# Side chains at the interface of a minibinder and DndE

The target was the DNA sulfur modification protein DndE from Bacillaceae: MNFRLKTTEEVAEILKELQSTTNLRPNLLSRIAISLSVLEKSIPNYVESDLNGLDFNRATLTGDQDYFYKAIITQHFGKPLTEEEYFPDLFNAHLTRGIEILSNEYKHLGNYEKLLNYLVNISITQLGEV

The starting design was a minibinder of 82 residues: MSDKERFFALAKRYDSLSPEEKKEFDELKKRLGYPFPLMILTPKDVERAREAEANGEEGDEGDSEDSYSKNDLKLIRALMKQ

Folding the sequences together gives this model.
């Protein structure tokens, strides 16, 4: 039974910088990252080495909705996942890709208020116009 | 049963959904505003933001993982309105 996920040092550094500049907690940042990653249709690259970053409890990452993240990641993958295939490796691949996306967007945006507007607007775009 | 309740009920047993139920799950996901309002918020996040708004509170920076910053609550509230 695997309840721990270790990030790369690069992801840990990005999370620390984002937390410092946005004042968003790391678990919320990680959930945002997963959300961004699953918008990309391709399967994210698996993390093969350098797992010396932050160490997360699975419950901290997903809260009371782990089943929801598993459902979304399984749907994105397109076929059944064993528990060992889902977590931590595929989850970490999504987290890693999503954190890179979020970091790149934040560097462009420059502050929390613009990041907030970006996240609200991306939600509206995904819903489409009614 | 509301669309949100149905969506999370299907999510809880996603591995056992029929092809028709997987189609329903995808349609509900789109209608409910996936990816952001449902992806990054837990029931505890939503409840905390509602309580803070009702009480006129702004978030505090705590030392624990369960703490909500002012910017956490601002984001949660903005996403709840969408």
């Amino acid at each position: 039974m695997n309840f721990r996920l270790k990030t790369t040092e690069e992801v840990a550094e990005i999370l620390k910088e984002l937390q410092s500049t946005t004042n968003l907690r790391p678990n919320l940042l990680s959930r945002i990252a997963i959300s961004l990653s699953v918008l990309e249709k391709s399967i994210p690259n698996y993390v093969e080495s350098d797992l010396n970053g932050l160490d997360f409890n699975r419950a901290t990452l997903t809260g009371d909705q782990d089943y929801f993240y598993k459902a979304i990641i399984t749907q994105h993958f397109g076929k059944p996942l064993t528990e060992e295939e889902y977590f931590p490796d595929l989850f970490n691949a999504h987290l890693t890709r999503g954190i890179e996306i979020l970091s790149n967007e934040y560097k462009h945006l420059g502050n929390y208020e613009k990041l907030l507007n970006y996240l609200v607007n991306i939600s509206i775009t995904q819903l489409g116009e009614v | 049963m509301s669309d949100k309740e149905r969506f999370f009920a299907l999510a809880k047993r996603y591995d056992s959904l029929s092809p028709e139920e997987k189609k329903e799950f995808d349609e509900l996901k789109k209608r409910l505003g996936y990816p952001f309002p449902l992806m990054i918020l837990t029931p505890k996040d939503v409840e905390r933001a509602r309580e803070a708004e009702a009480n006129g509170e702004e978030g505090d920076e705590g030392d624990s993982e369960d703490s909500y910053s002012k910017n956490d609550l601002k984001l949660i509230r903005a996403l709840m309105k969408q």

All structures and effects on binding described here came from a structure prediction model, and none was measured in a laboratory.

The site had three main parts. A helical patch of the target, bearing Tyr67, Phe68, Ala71, Ile72 and Gln75, met binder helices 1 and 2. Beside it, target Ile32, Ser35, Leu36 and Ile122 received binder helix 3. The third part mixed polar and nonpolar groups: target Asn23, Arg25 and Arg31 faced binder helix 4 and the long loop after it, while target Leu24, Leu28 and Leu116 lay against helix 5.

Each mutant was made from the best design so far, called the reference, and was compared with it.

## The patch around target Phe68

Under Met39Tyr, predicted binding to the target was worse. Met39, in binder helix 3, had lain among target Ser35, Phe68, Tyr69 and Ile72, with a backbone hydrogen bond to Tyr69. The tyrosine kept only the contact with Phe68, and binder Phe25 and Pro35 lost their contacts with target Ile72 and Leu39, respectively. A flexible methionine can bend into an irregular space, and the rigid ring probably could not follow the same path.

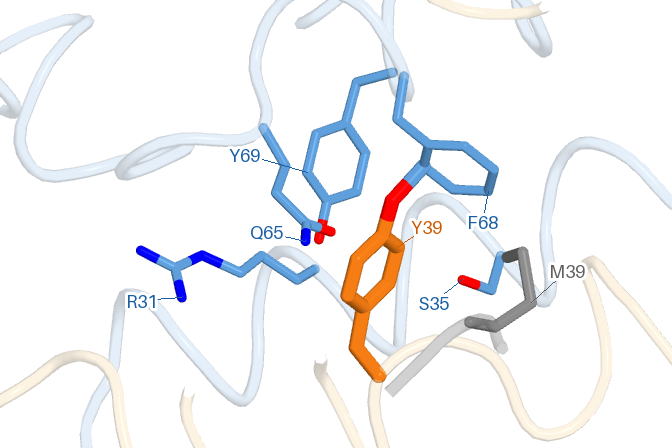
Met39Tyr near target Ser35, Phe68 and Tyr69, with the old binder laid onto the new pose, the old side chain in gray, the new one in orange and target residues in blue. Dashes in these pictures mark polar contacts in a single prediction; some don't hold up in repeat predictions, and the text doesn't count them.

The pair Ala11Phe and Leu32Val was predicted to be unfavorable for binding. In helix 1, binder Ala11 had touched target Tyr67, whereas the phenylalanine reached Phe68, Ala71 and Ile72. Binder Tyr14 came away from target Ala71 and Thr74, and the salt bridge from binder Asp15 to target Lys70 disappeared, so the large ring may have displaced its neighbors. Position 32 in helix 2 had no steady target contact with either side chain, although an effect within the binder could not be excluded.

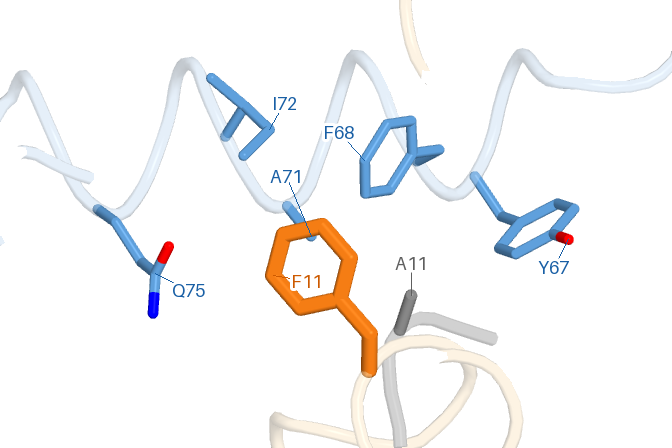
Ala11Phe beside target Tyr67, Phe68, Ala71 and Ile72.

Owing to Phe8Ile, the modelled complex weakened greatly. Phe8 in binder helix 1 had rested against both target Tyr67 and Phe68, but isoleucine reached only Tyr67. The binder shifted, and its Phe25 and Tyr34 lost contact with target Ile72. Isoleucine is hydrophobic too, but it is shorter and branches near the backbone, which suggested that reach and shape mattered here.

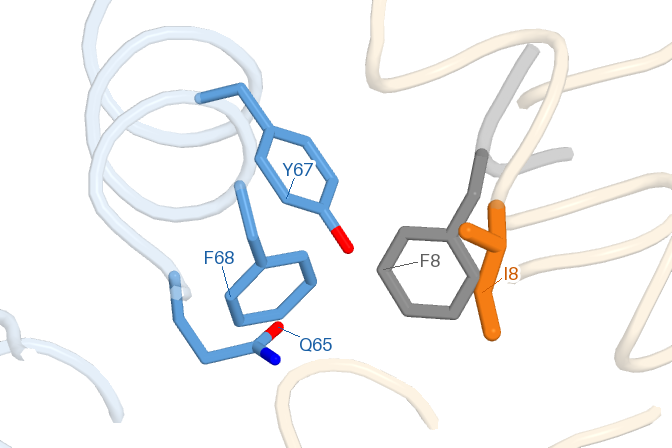
Phe8Ile with target Gln65, Tyr67 and Phe68.

## Helix 5 and the target's leucines

With Leu75Arg, binding was predicted to be worse. Binder Leu75 had sat among target Leu24, Leu28, Leu116 and Leu119, and its backbone had formed a hydrogen bond to target Tyr112. Arginine found no steady partner, the pose shifted, and binder Phe36 left target Ser35 and Leu36. The likely cause was the cost of taking a charged group out of water and placing it among leucines.

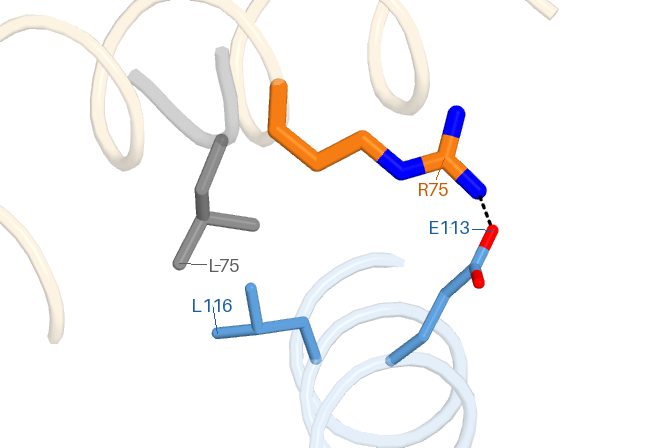
Leu75Arg with target Glu113 and Leu116, the old binder superimposed on the new pose.

Leu75Gly was strongly unfavorable in the prediction. The same contacts of position 75 vanished and the binder again moved, this time separating its Phe36 from target Leu36 and Ile122. Glycine offers no side chain to bury and also tends to destabilize helices, which may explain why it fared even worse than arginine. The starting design remained the reference.

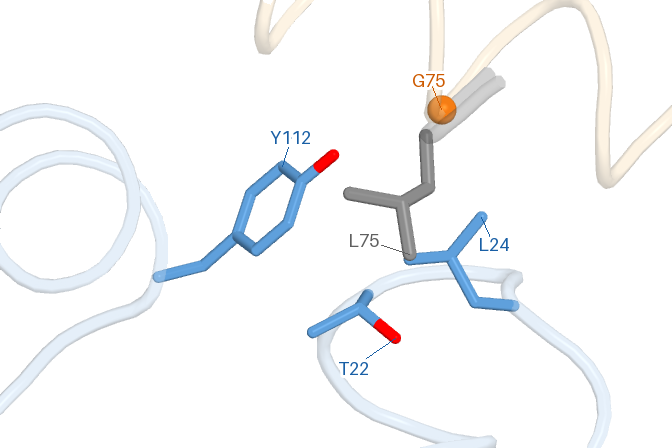
Leu75Gly with target Thr22, Leu24 and Tyr112, the old binder superimposed on the new pose.

## The contact faces of helices 1 to 3

Owing to Phe7Leu and Ser64Gly together, the predicted complex strengthened. Leucine in helix 1 retained the contact with target Phe68, and binder Ala11 and Phe25 now reached that ring as well, although some contacts were lost, including the salt bridge from binder Asp15 to target Lys70. Loop position 64 had no steady target contact before or after. The smaller leucine may have let the helices settle around Phe68, or glycine may have eased a turn in the loop, but neither was tested alone. Both substitutions entered the reference.

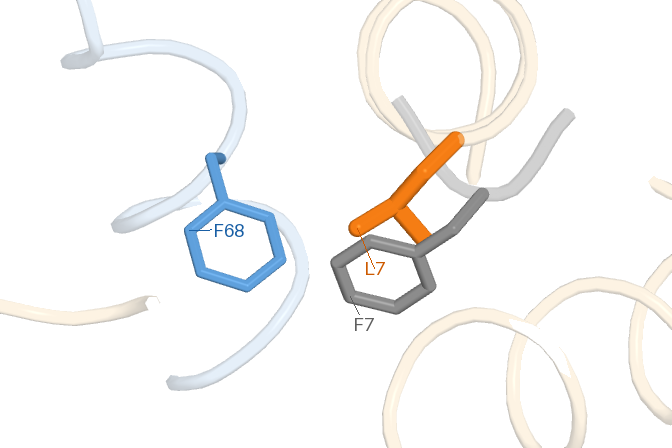
Phe7Leu next to target Phe68.

Under Phe36Met, computed binding was better. In helix 3 of the reference, Phe36 had touched target Ile32, Ser35, Leu119 and Ile122. Methionine exchanged Ile32 for Leu36 and gave up a backbone hydrogen bond to target Ser123. Elsewhere, hydrogen bonds appeared between the backbone of binder Leu41 and target Gln65, and between binder Gln82 and the backbone of target Val120. A pliable nonpolar chain plausibly fitted this recess better than a ring. This mutant became the reference.

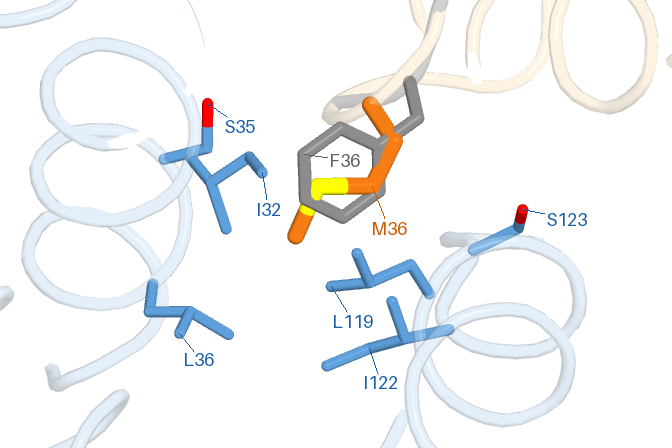
Phe36Met among target Ile32, Ser35, Leu36, Leu119 and Ile122.

Phe25Tyr was highly unfavorable for predicted binding. Phe25 in binder helix 2 had pressed against target Phe68, Ile72 and Gln75, while tyrosine only grazed these residues and Ala71. Binder Lys29 also lost target Ile72, and binder Met39 lost target Phe68. The only added group was a hydroxyl, so this largely nonpolar spot probably lacked either the room or a hydrogen bond partner for it.

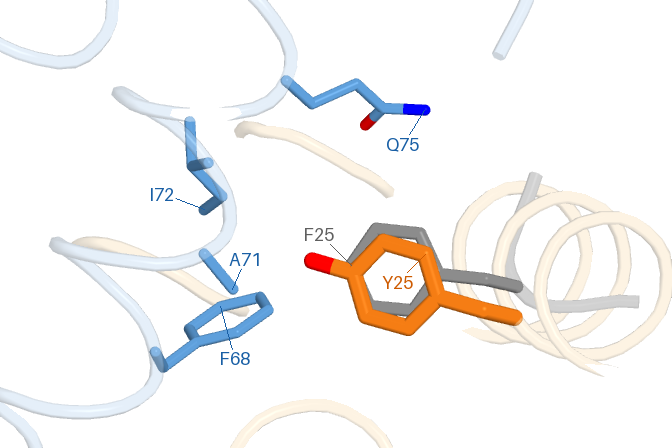
Phe25Tyr facing target Phe68, Ala71, Ile72 and Gln75.

As a result of Lys30Leu, the modelled complex weakened. Lys30, also in helix 2, had lain against target Ile124, whereas leucine merely brushed target Leu127. Binder Phe25 and Lys29 lost contact with target Phe68 and Ile72, respectively. Lysine carries a long hydrocarbon stem beneath its charge, and that stem may have served this position better than a shorter, branched chain.

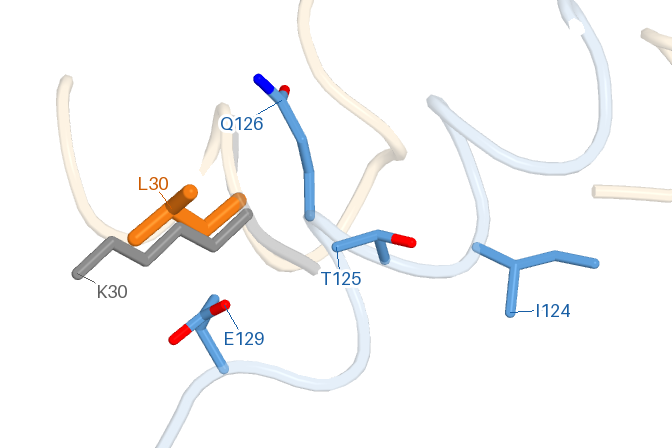
Lys30Leu near target Ile124, Thr125, Gln126 and Glu129.

## Around target Arg25, Arg31 and Glu113

With Asp72Arg and Leu75Lys, predicted binding was far worse. Binder Asp72 had fitted against target Leu24, Arg25 and Leu28 and formed a hydrogen bond to the Arg25 backbone, while binder Leu75 had touched target Leu24 and Leu116. Neither new side chain in helix 5 made a steady contact, and the binder adopted a different pose. Positive charges probably suited neither the neighborhood of Arg25 nor the leucines, though their separate costs were unknown.

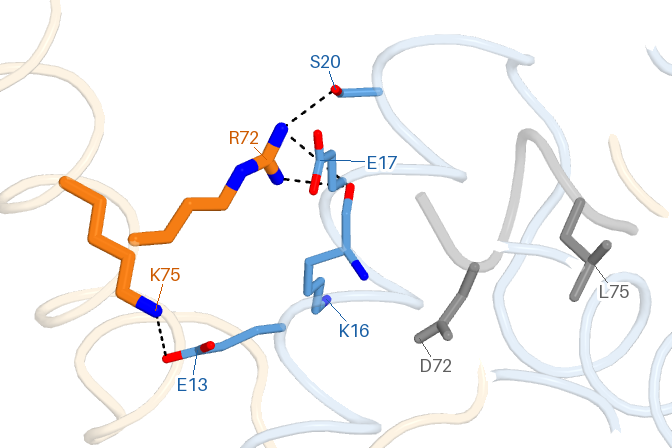
Asp72Arg and Leu75Lys with target Glu13, Lys16, Glu17 and Ser20, the old binder superimposed on the new pose.

Tyr68Trp was computed to be unfavorable. Tyr68 in the binder's long loop had both leaned on target Arg25 and formed a hydrogen bond to it. Tryptophan preserved the packing without the bond, and binder Asn71 no longer rested on target Asn23. An aromatic surface alone therefore seemed insufficient, and the tyrosine hydroxyl was probably useful.

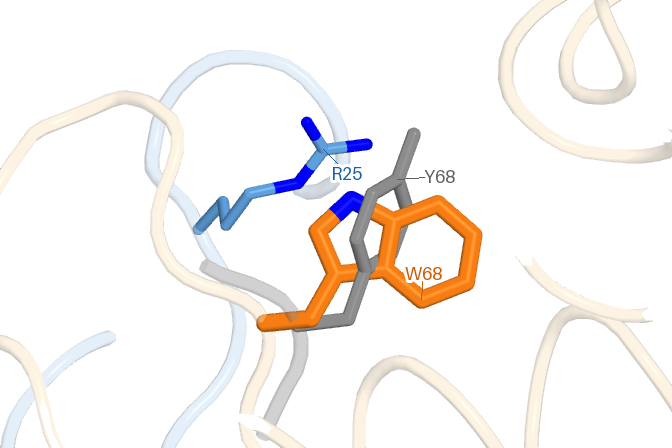
Tyr68Trp beside target Arg25.

Owing to Leu7Phe and Lys74Arg, the predicted complex weakened sharply. The restored phenylalanine still touched target Phe68, and arginine in helix 5 kept the salt bridge to target Glu113 while adding contact with Tyr112. These direct contacts did not explain the result. Elsewhere, binder Phe25 lost target Phe68 and binder Ile40 lost target Arg31. This was consistent with a benefit from leucine at position 7, but the arginine could also have been responsible.

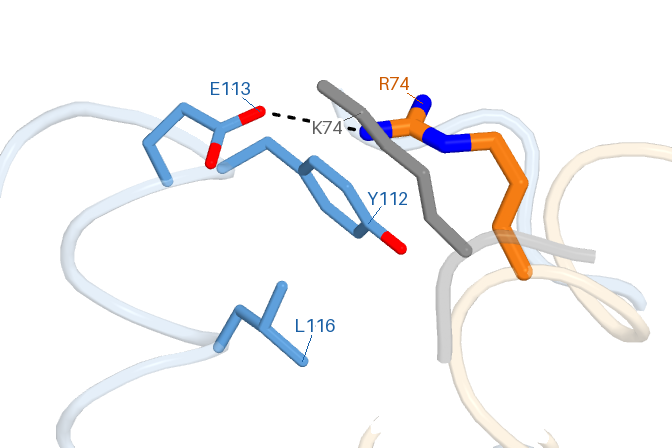
Lys74Arg with target Tyr112, Glu113 and Leu116.

Under Phe8Met and Lys74Ser, binding was expected to be worse. Methionine retained target Tyr67 and Phe68 but lost the contact that Phe8 had made with target Gln65. Serine replaced the salt bridge to target Glu113 with a hydrogen bond to target Tyr112. Losing either the ring or the charge pair could have accounted for the decline.

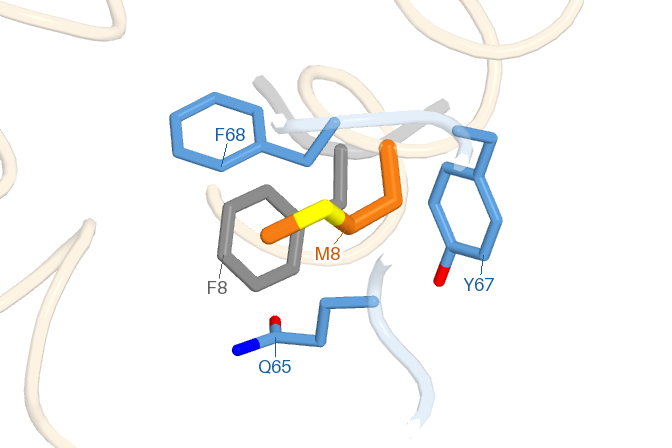
Phe8Met against target Gln65, Tyr67 and Phe68.

The combination of Asp45Phe and Asp72Arg was very unfavorable in the model. In helix 4, phenylalanine touched target Leu24 and Leu28 in place of the aspartate's salt bridge to target Arg31. Arginine at binder position 72 again kept none of the original contacts. The pose shifted, bringing binder Arg48 close to the like charge of target Arg25. Removing acidic groups opposite the target's arginines probably cost more than the new nonpolar contacts returned.

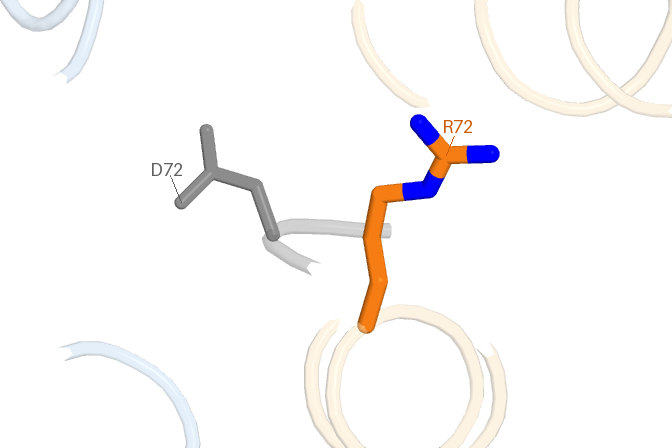
Asp72Arg, with the old binder superimposed on the new pose and no target residue drawn.

With Pro35Lys and Asp45Phe, the computed complex became much weaker. Pro35 in binder helix 3 had rested on target Ser35 and Leu39, whereas lysine only skimmed target Gln126, Leu127 and Gly128. Binder Phe45 touched target Leu28, and the salt bridge to target Arg31 was again absent, as was the backbone hydrogen bond from binder Ile40 to that arginine. Both mutants containing Asp45Phe thus pointed to a role for the salt bridge, but neither isolated it.

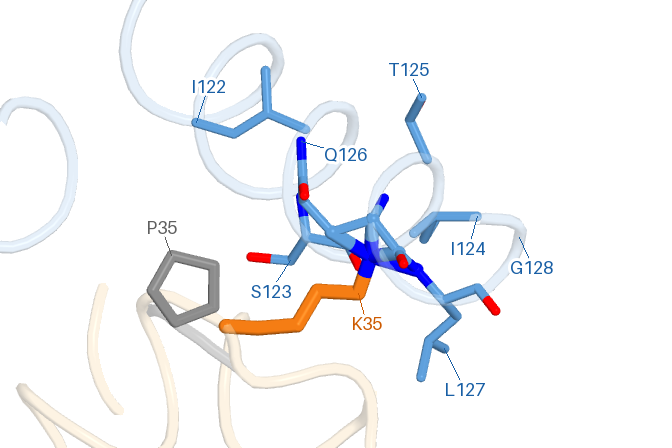
Pro35Lys alongside the target segment from Ile122 to Gly128.

Under Glu65Gln, predicted binding was far worse. Glu65 in the binder's loop had formed a hydrogen bond to target Arg25 through its backbone, and glutamine left only a marginal contact. The backbone bond from binder Leu41 to the target's own Gln65 also disappeared. Because the two side chains are nearly the same size, the negative charge may have helped to position the loop near Arg25, although the contacts did not fully explain so large an effect.

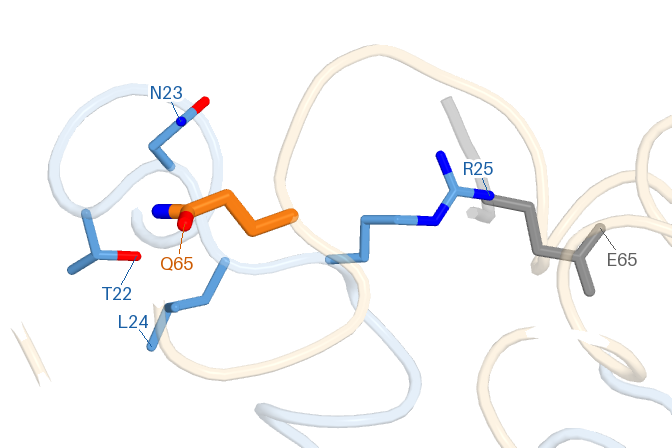
Glu65Gln with target Thr22, Asn23, Leu24 and Arg25, the old binder superimposed on the new pose.

## The rings beside target Ile72

Phe25His was unfavorable for modelled binding. Where phenylalanine had been seated against target Phe68, Ile72 and Gln75, histidine made only glancing contact with Phe68, Ala71 and Ile72. Binder Met36 also lost target Ser35 and Ile122. Histidine is smaller than phenylalanine and tyrosine is larger, yet both are more polar, so polarity offered the simplest common explanation.

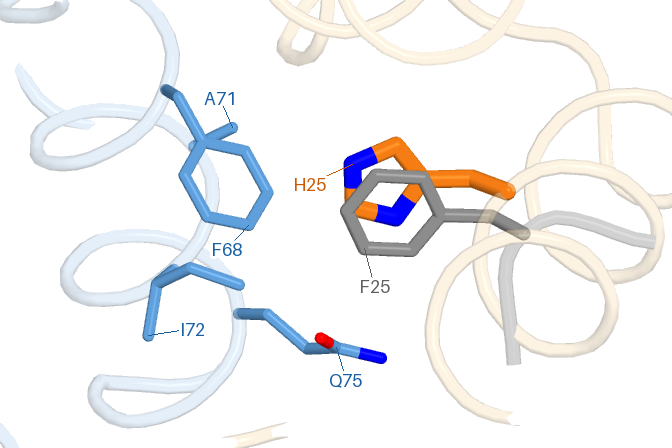
Phe25His facing target Phe68, Ala71, Ile72 and Gln75.

Owing to Tyr34Asp, the complex was predicted to weaken. Tyr34, in the loop before binder helix 3, had spanned target Ile72 and Ile124 and shared a backbone-to-backbone hydrogen bond with Ile124. Aspartate touched only target Gln126, and neighboring binder Pro35 lost target Leu39. A short, charged side chain was presumably a poor bridge between isoleucines.

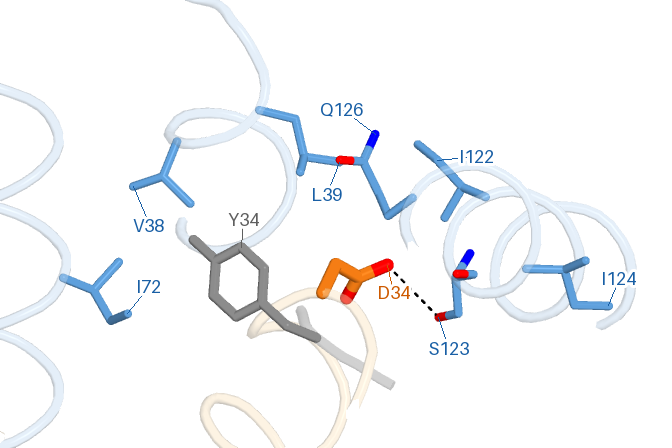
Tyr34Asp near target Leu39, Ile72, Ile124 and Gln126.

## The interface as a whole

The best design carried Phe7Leu, Phe36Met and Ser64Gly. Its predicted binding was far better than that of the starting design, and its interface was modelled with confidence.

Its sequence was: MSDKERLFALAKRYDSLSPEEKKEFDELKKRLGYPMPLMILTPKDVERAREAEANGEEGDEGDGEDSYSKNDLKLIRALMKQ

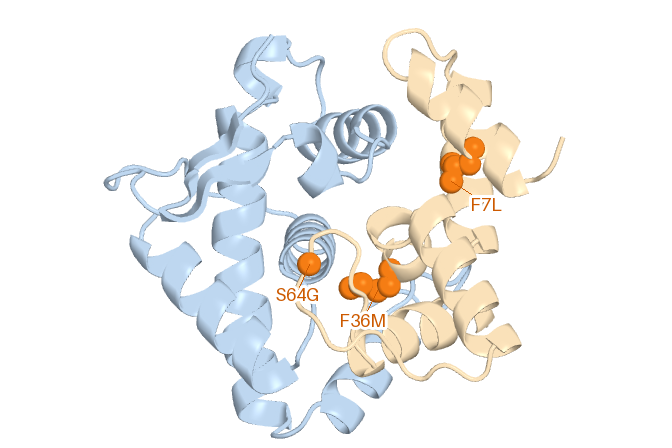
The whole final complex, with the target in pale blue, the binder in pale orange and the side chains that differ from the start as orange spheres.

Over target Tyr67, Phe68 and Ile72, the predictions favored closely fitted nonpolar side chains: phenylalanine at binder positions 8 and 25 and a flexible methionine at 39. Methionine was also preferred to phenylalanine at binder position 36, while binder Tyr34 and the long Lys30 suited target Ile124. Leucine at binder position 7 and glycine at 64 were favored as a pair. In helix 5, the target's leucines called for a hydrophobic partner such as Leu75.

Near target Arg25 and Arg31, the predictions favored acidic and hydrogen-bonding groups on the binder. Single substitutions supported Glu65 and Tyr68, whereas the case for Asp45 and Asp72 rested on double mutants, as did that for Ala11, Pro35 and Lys74 elsewhere.

The changes to avoid in the binder, according to these predictions, were a polar ring at 25, a shorter branched chain at 8, tyrosine at 39, aspartate at 34, a positive charge or glycine at 75, and the loss of negative charge facing the target's arginines.